The surface this antibody Fv covered was a mixed patch on a RuvA family Holliday junction DNA helicase from Tetragenococcus muriaticus, possibly a single domain of the protein. On one side lay a strand and turn rich in tyrosine and small nonpolar residues. Beside it ran a loop and short helix lined with asparagine and glutamine, with another tyrosine among them. Every structure and binding outcome described here was computed, and none was measured.

The target sequence was: MYEYIIGNLTEIYPAYIVVENNGVGYQIASGNPYQYSNQVNQQIKIFVHQVIREDAHTLYGFNTLEEKIYFYA

The starting Fv was: VH: QVQLEQSGAEVKKPGSSVKVSCKASGPSFSRFDISWVRQAPGQGLEWMGRIELGMDYINYAQKFQGRVTFTADKSTATSYMELRSLKSEDTAVYYCARWVWRKKNGFGFVWGLGTTVTVSS VL: DIVMTQSPLSLPVIPGEPASISCRSSQSLLYSNGNSGLDWYLQKPGQSPQLLIYLASNRASGVPDRFSGSGSGTDFTLTISRVEAEDVGVYYCLQLLSSSSDTFGGGTKLEIK

Computed backbone of the complex, before any changes:
Amino acid sequence: MYEYIIGNLTEIYPAYIVVENNGVGYQIASGNPYQYSNQVNQQIKIFVHQVIREDAHTLYGFNTLEEKIYFYA
Amino acid sequence: QVQLEQSGAEVKKPGSSVKVSCKASGPSFSRFDISWVRQAPGQGLEWMGRIELGMDYINYAQKFQGRVTFTADKSTATSYMELRSLKSEDTAVYYCARWVWRKKNGFGFVWGLGTTVTVSS
Amino acid sequence: DIVMTQSPLSLPVIPGEPASISCRSSQSLLYSNGNSGLDWYLQKPGQSPQLLIYLASNRASGVPDRFSGSGSGTDFTLTISRVEAEDVGVYYCLQLLSSSSDTFGGGTKLEIK
């Protein structure tokens, strides 16, 4: 499973961001993608929680490991 | 360049409903959000809520919860705001606005020209 | 709800002089990445609002560099280094702490003396 993704922030959408690493764009769900509006085309590190369902894999993003742990505590 | 076209002015009686449209033109709308904001005569801006079709998410401001409904039609790139049980206090200019995330380093918040709704007996 | 308080309510200025507008929030607007969820808008007479500053300090595209934003957390300032006649209008701050609710300040009307 992924712990975090480091890459270039290429796109921001209302409910997710895209972080590109080695030619792969990772769709990372965010509660507030707006917070990254000044970081487009910059390298960022996003901690992720992966939810696997029969019909979908979803990555949920957090700014810190502590924030991720508290959300799922 | 994204542009937002709103429906024309409306005059309504108290207790009725109004439905304002907001049609987007320009770059792709596969990922679609619209905010609704109103401004009563001589007053400030009041946020009503937001619809985010990419994640099937709608958020209504608490003041309007239960009285307002947002809908959208992706095929026509049009969003709708319906406000029910109108009162004279609902007389205002109603704006739609869209945050343009894919626009280069100059992120913008594009506003419609507004739709005047007058509620009078 | 987060309460946004602007001051002053009215700001008469002489062209060429600086102006400063304050916005205070009832809660911290700080995100965990260090940015603050605070925008500044200008509504010129007879026009729709236009974005000036986003995330407290970032100028929107096409906004002159005489406009600047500062502050973090709960206290924010919009500064115009040299006011021009075209800057007349009502200035609003907007908080965007979460995607679940947004709140405008009451507005500051900037006028030429």

Binder residues carry H: or L: for the heavy or light chain and are numbered sequentially along each, without an antibody numbering scheme. Residues with no prefix belong to the target. Each round was compared with the parent, meaning the best design up to that point.

At the outset the heavy chain lay mainly over I12, P14, A15 and Y16, with its CDR3 reaching to Y34 and S37. The light chain covered the stretch from G31 to Q39, largely through hydrogen bonds, and also reached N63 and E67.

In round 1, the model expected H:E52I to raise binding. The glutamate, in heavy CDR2, had only grazed P14, whereas the isoleucine packed against it. A proline ring offers a carboxylate no hydrogen bond donor, so a branched hydrocarbon was probably the more natural neighbour. The substitution was carried forward.

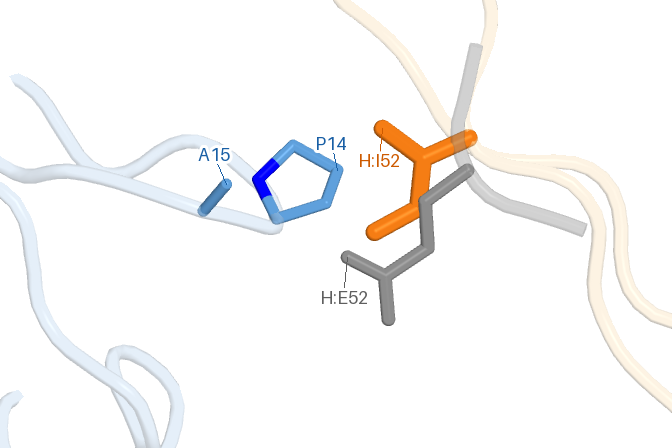
H:E52I beside P14 and A15, with the old side chain in gray, the new one in orange and target residues in blue. In every panel, a dashed line is a polar contact in that particular model; the description keeps to bonds found in a majority of the models.

In round 2, L:N33S shifted predicted binding unfavorably. This asparagine in light CDR1 had hydrogen bonded to both the backbone of Q35 and to Q39. Serine packed against Q35 and made a hydrogen bond to it, but no longer engaged Q39. The shorter side chain apparently could not bridge the two, and the parent stood.

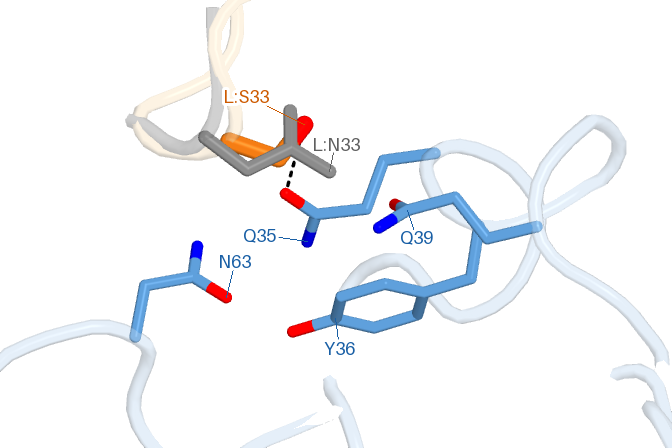
L:N33S with Q35, Y36, Q39 and N63.

Judged against the parent, round 3's L:N35K variant had a far looser predicted hold. L:N35, also in light CDR1, had tied the backbone of Q35 to N38 through hydrogen bonds. With lysine the model could not settle on a reliable pose, so there were no new contacts to read. A long, charged side chain that only donates hydrogen bonds was plausibly a poor substitute for a compact amide that can also accept them. It was not kept.

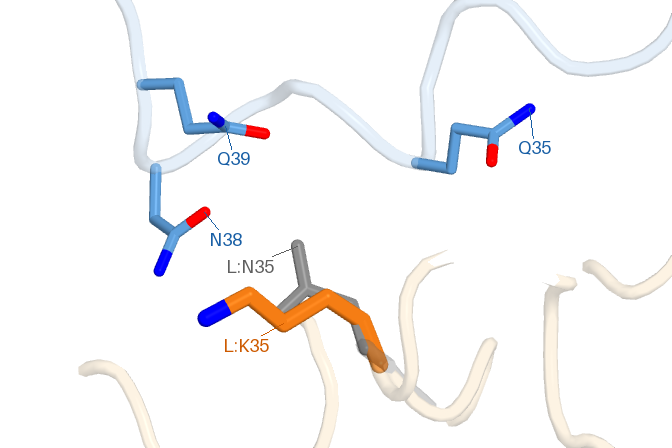
L:N35K with Q35, N38 and Q39.

For L:L55T, in round 4, binding was expected to fall steeply. The leucine in light CDR2 had packed against Y34, Q35, S37 and N38 at once. Threonine merely brushed three of them, and H:F107 lost its packing on Y34 as well. I read this as a side chain too short and polar to fill the space, with effects that spread to the heavy chain. Leucine stayed.

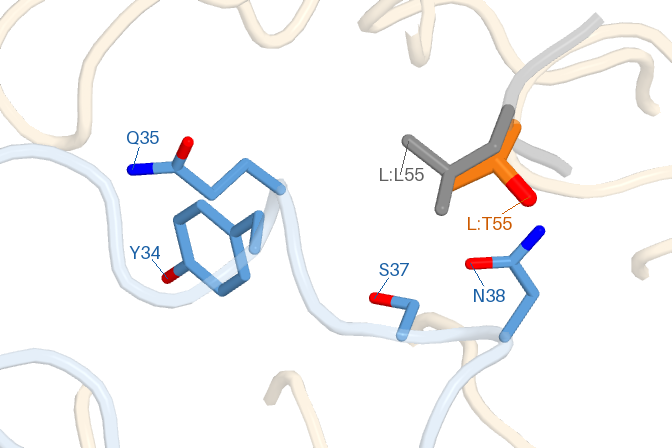
L:L55T among Y34, Q35, S37 and N38.

Round 5 placed L:S32G + L:L97M in the parent and moved predicted binding the wrong way. The serine in light CDR1 had hydrogen bonded to N63 and E67, and glycine left only faint contact with Q35 and N63. In light CDR3, methionine touched N32 as lightly as leucine had in that parent. L:N33 gained a backbone hydrogen bond to Q35, while H:F107 came off Y34. The missing hydroxyl seemed the likelier cause, although the pair was never separated, and both were dropped.

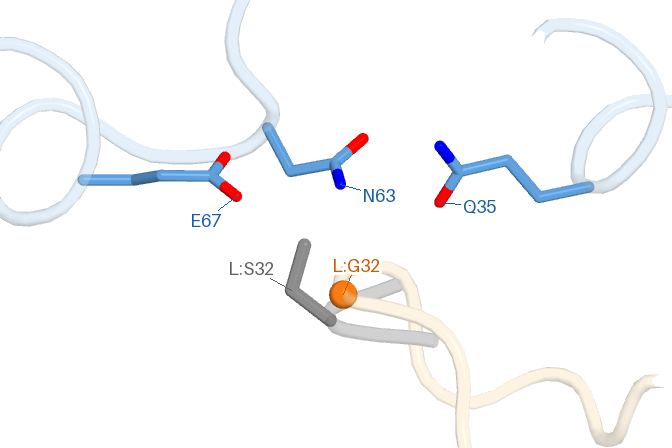
L:S32G with Q35, N63 and E67.

The H:F32Y + L:N35K variant of round 6 was predicted to hold the target much more loosely. H:F32, in heavy CDR1, had made only glancing contact with P14, while L:N35 had its two hydrogen bonds to Q35 and N38. Again no dependable pose emerged. Since the lysine had done the same on its own, this said little about the tyrosine. Neither was retained.

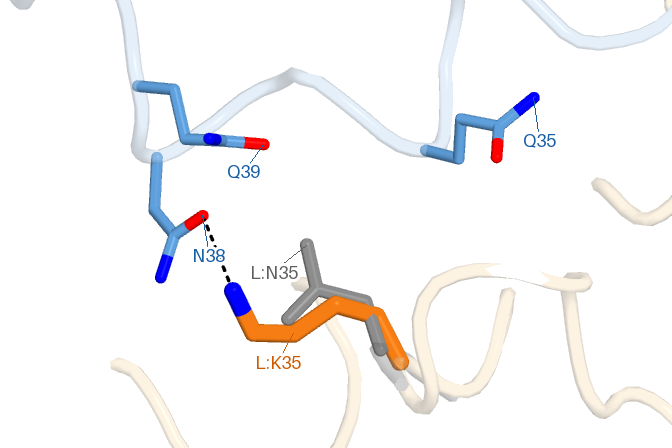
L:N35K, from the paired variant, with Q35, N38 and Q39.

With H:R50S in round 7, the model expected binding to hold about level. Neither arginine nor serine at this heavy CDR2 position made steady contact with the target, and the only gain was some packing of H:R31 on Y16. Removing a large, charged side chain seemed to matter little where it had no partner across the interface. The parent was left unchanged.

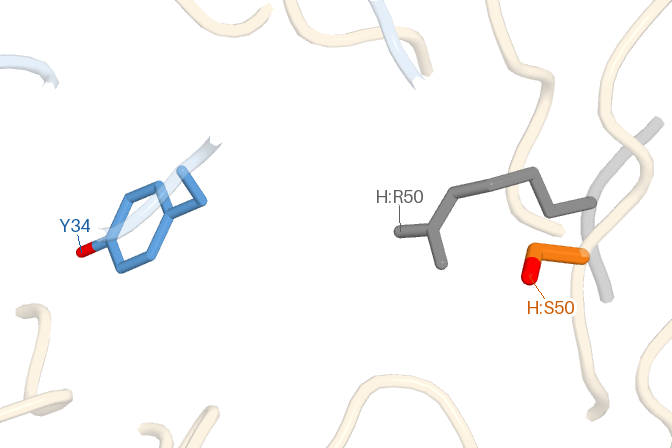
H:R50S and the target's Y34.

In round 8, H:R31E shifted predicted binding favorably. The arginine in heavy CDR1 had packed on Y13 and hydrogen bonded to Y16, and the glutamate packed on P14 instead. That exchange does not by itself explain a gain. The shorter side chain or the reversed charge may have suited this edge of the site, but that is conjecture. H:E31 joined H:I52 in the parent.

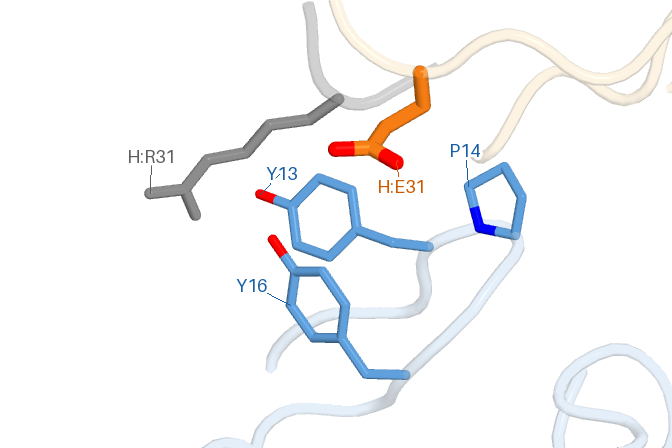
H:R31E beside Y13, P14 and Y16.

Against this new parent, the modelled grip of round 9's L:N33Y + L:L55I was far weaker. The asparagine had bonded to Q35 and Q39. The leucine had packed on Y34, Q35, S37 and N38, with a backbone hydrogen bond to Y34. The variant could not be placed on the target with any certainty. A bulky ring in place of an amide, or a side chain branched close to the backbone as threonine had been, could each have been responsible. Both were discarded.

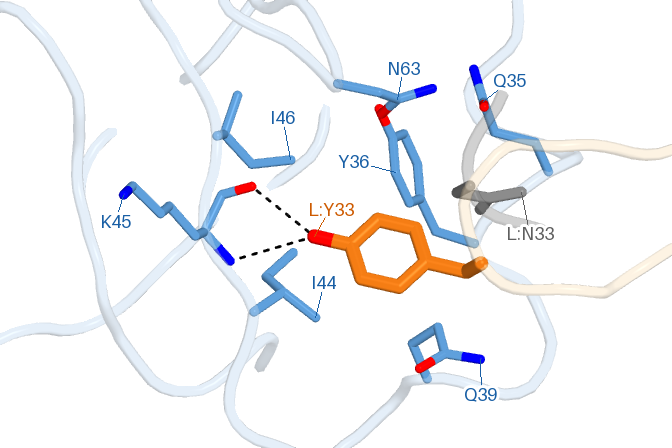
L:N33Y with nearby target residues including Q35, Y36, Q39 and N63.

For L:Y54D + L:N58Q, in round 10, the model expected a sharp fall in binding. L:Y54, a framework residue just before light CDR2, had laid its ring on S37 and N38, and aspartate replaced that with a hydrogen bond to S37. Glutamine packed on N38 much as L:N58 had. Further away, H:E31 left P14, and both H:F107 and L:Y31 left Y34. The new bond evidently did not make up for so much lost packing, though the blame could not be assigned to either substitution. The parent remained.

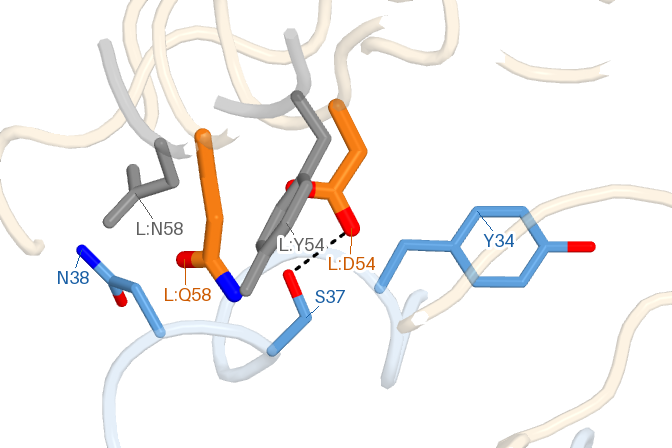
L:Y54D + L:N58Q with Y34, S37 and N38.

Placed in the parent in round 11, L:S32H lowered predicted binding greatly. The serine's hydrogen bonds to N63 and E67 gave way to a complex with no trustworthy pose. Histidine can form hydrogen bonds too, but its ring needs much more room. Together with the glycine variant, this suggested a position that wanted something both small and polar, and serine was kept.

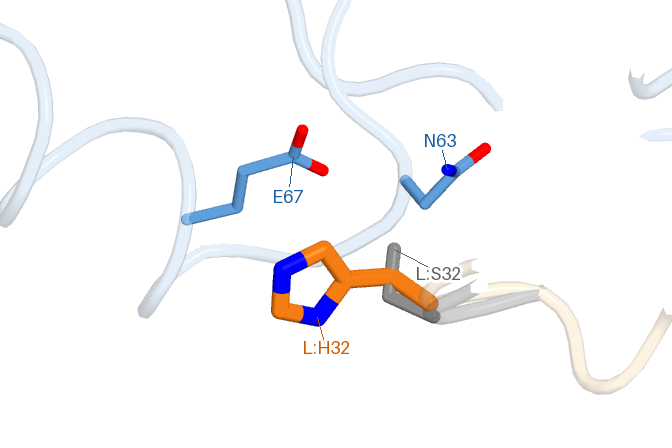
L:S32H next to N63 and E67.

Round 12's H:F107W + L:D39Y variant had a much looser computed hold than the parent. In heavy CDR3, tryptophan kept the phenylalanine's packing on Y34 and S37, added I12 and bonded to the S37 backbone. H:D33 also picked up packing and a hydrogen bond with Y34. On the light chain, however, tyrosine barely reached Y34, to which L:D39 in CDR1 had hydrogen bonded. L:Y31 and L:L55 lost their contacts with Y34 too. Two larger rings may have pulled that tyrosine out of its light chain setting, and the pair was rejected despite its new contacts.

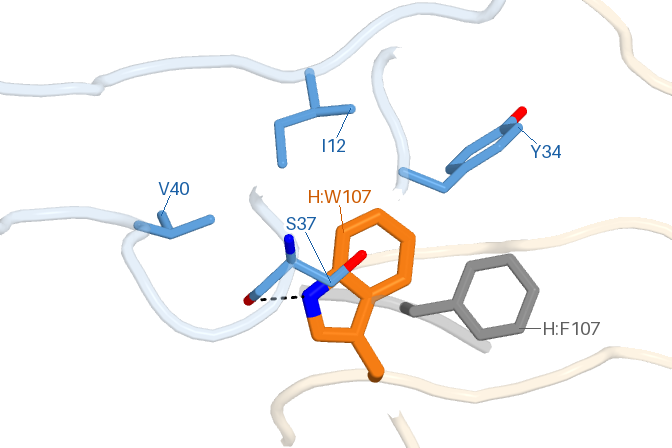
H:F107W with I12, Y34, S37 and V40.

In round 13, binding was expected to drop heavily with H:G54L + L:Y54W. The glycine in heavy CDR2 had no steady contact, and leucine only skimmed Y16. Tryptophan packed on S37 and N38 as the tyrosine had. L:Y31 gained packing on N32, but L:L55 slipped off Q35 and L:N58 off N38. The larger ring may have displaced its neighbours, or the heavy loop may have needed the flexibility of glycine. The contacts did not settle which, and neither went forward.

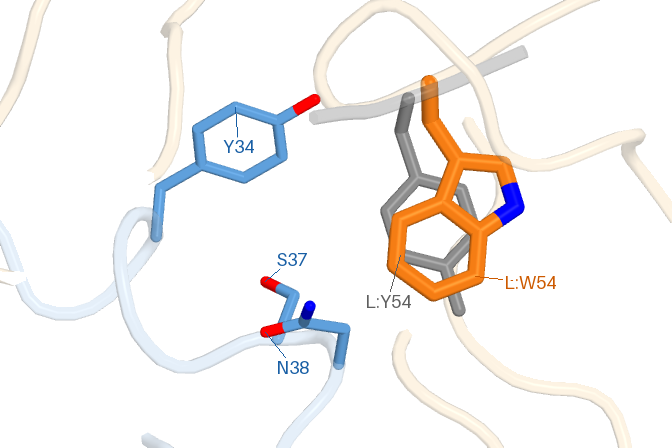
L:Y54W with Y34, S37 and N38.

L:N35D, in round 14, shifted predicted binding strongly against the design. Aspartate is almost the same shape as asparagine, yet the hydrogen bonds to the Q35 backbone and N38 faded to slight contact, and L:L55 lost its packing on Q35. A carboxylate cannot donate to a backbone carbonyl as an amide can. With lysine also disfavored, the position appeared to need the neutral amide itself, which stayed.

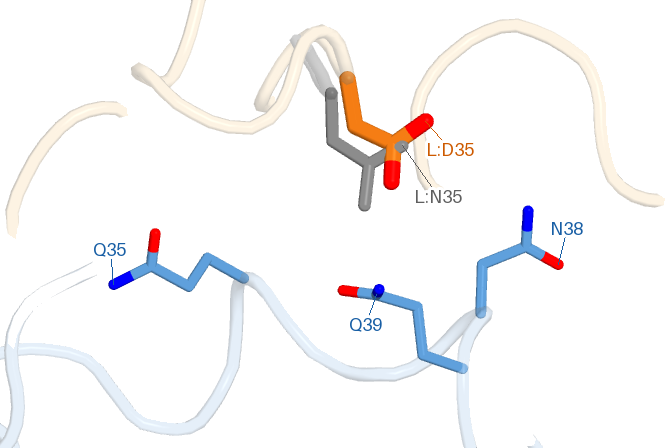
L:N35D with Q35, N38 and Q39.

Judged against the parent, the H:R102T + H:F107Y variant of round 15 had a firmer predicted hold. Both positions lay in heavy CDR3. Neither H:R102 nor its threonine replacement made steady contact, and tyrosine packed on Y34 and S37 just as phenylalanine had. The contacts therefore offered no clear explanation. The added hydroxyl, the removed charge or both could have helped, and the two were adopted together.

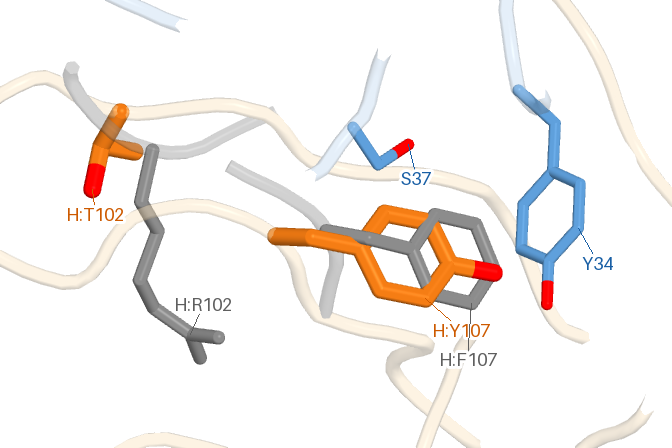
H:F107Y + H:R102T with Y34 and S37.

That variant was the best of the run, and its sequences were: VH: QVQLEQSGAEVKKPGSSVKVSCKASGPSFSEFDISWVRQAPGQGLEWMGRIILGMDYINYAQKFQGRVTFTADKSTATSYMELRSLKSEDTAVYYCARWVWTKKNGYGFVWGLGTTVTVSS VL: DIVMTQSPLSLPVIPGEPASISCRSSQSLLYSNGNSGLDWYLQKPGQSPQLLIYLASNRASGVPDRFSGSGSGTDFTLTISRVEAEDVGVYYCLQLLSSSSDTFGGGTKLEIK

It carried H:R31E + H:E52I + H:R102T + H:F107Y on an unchanged light chain. It was predicted to bind far better than the starting Fv, with a confidently modelled interface. In that model H:E31 packed along P14, A15 and Y16 and hydrogen bonded to the A15 backbone, while H:W101 covered I12, Y13 and P14 and bonded to S37.

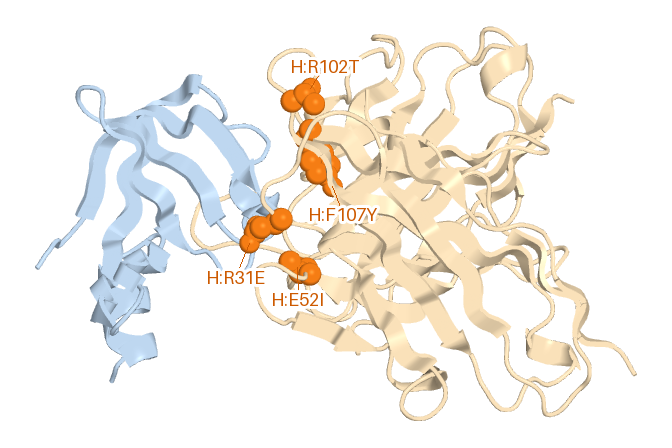
The final complex, with the target in pale blue, the binder in pale orange and side chains that differ from the start as orange spheres.

Overall, the predictions favored a binder that enclosed Y34 and matched the polar groups around it closely. That meant leucine at L:55, aspartate at L:39, tyrosines at L:31 and L:54, and an aromatic ring at H:107, although only the leucine was tested alone. They favored neutral amides at L:33 and L:35 for the Q35 to Q39 stretch, and a small hydroxyl at L:32 for N63 and E67. Light CDR3 added hydrogen bonds to G31 and N32. Every variant that altered these light chain positions near the helix was predicted to bind less well, so shortening, enlarging or charging them is best avoided. The room for improvement lay in the heavy chain, where the predictions favored a nonpolar side chain at H:52 near P14, glutamate over arginine at H:31, and threonine at H:102 paired with tyrosine at H:107.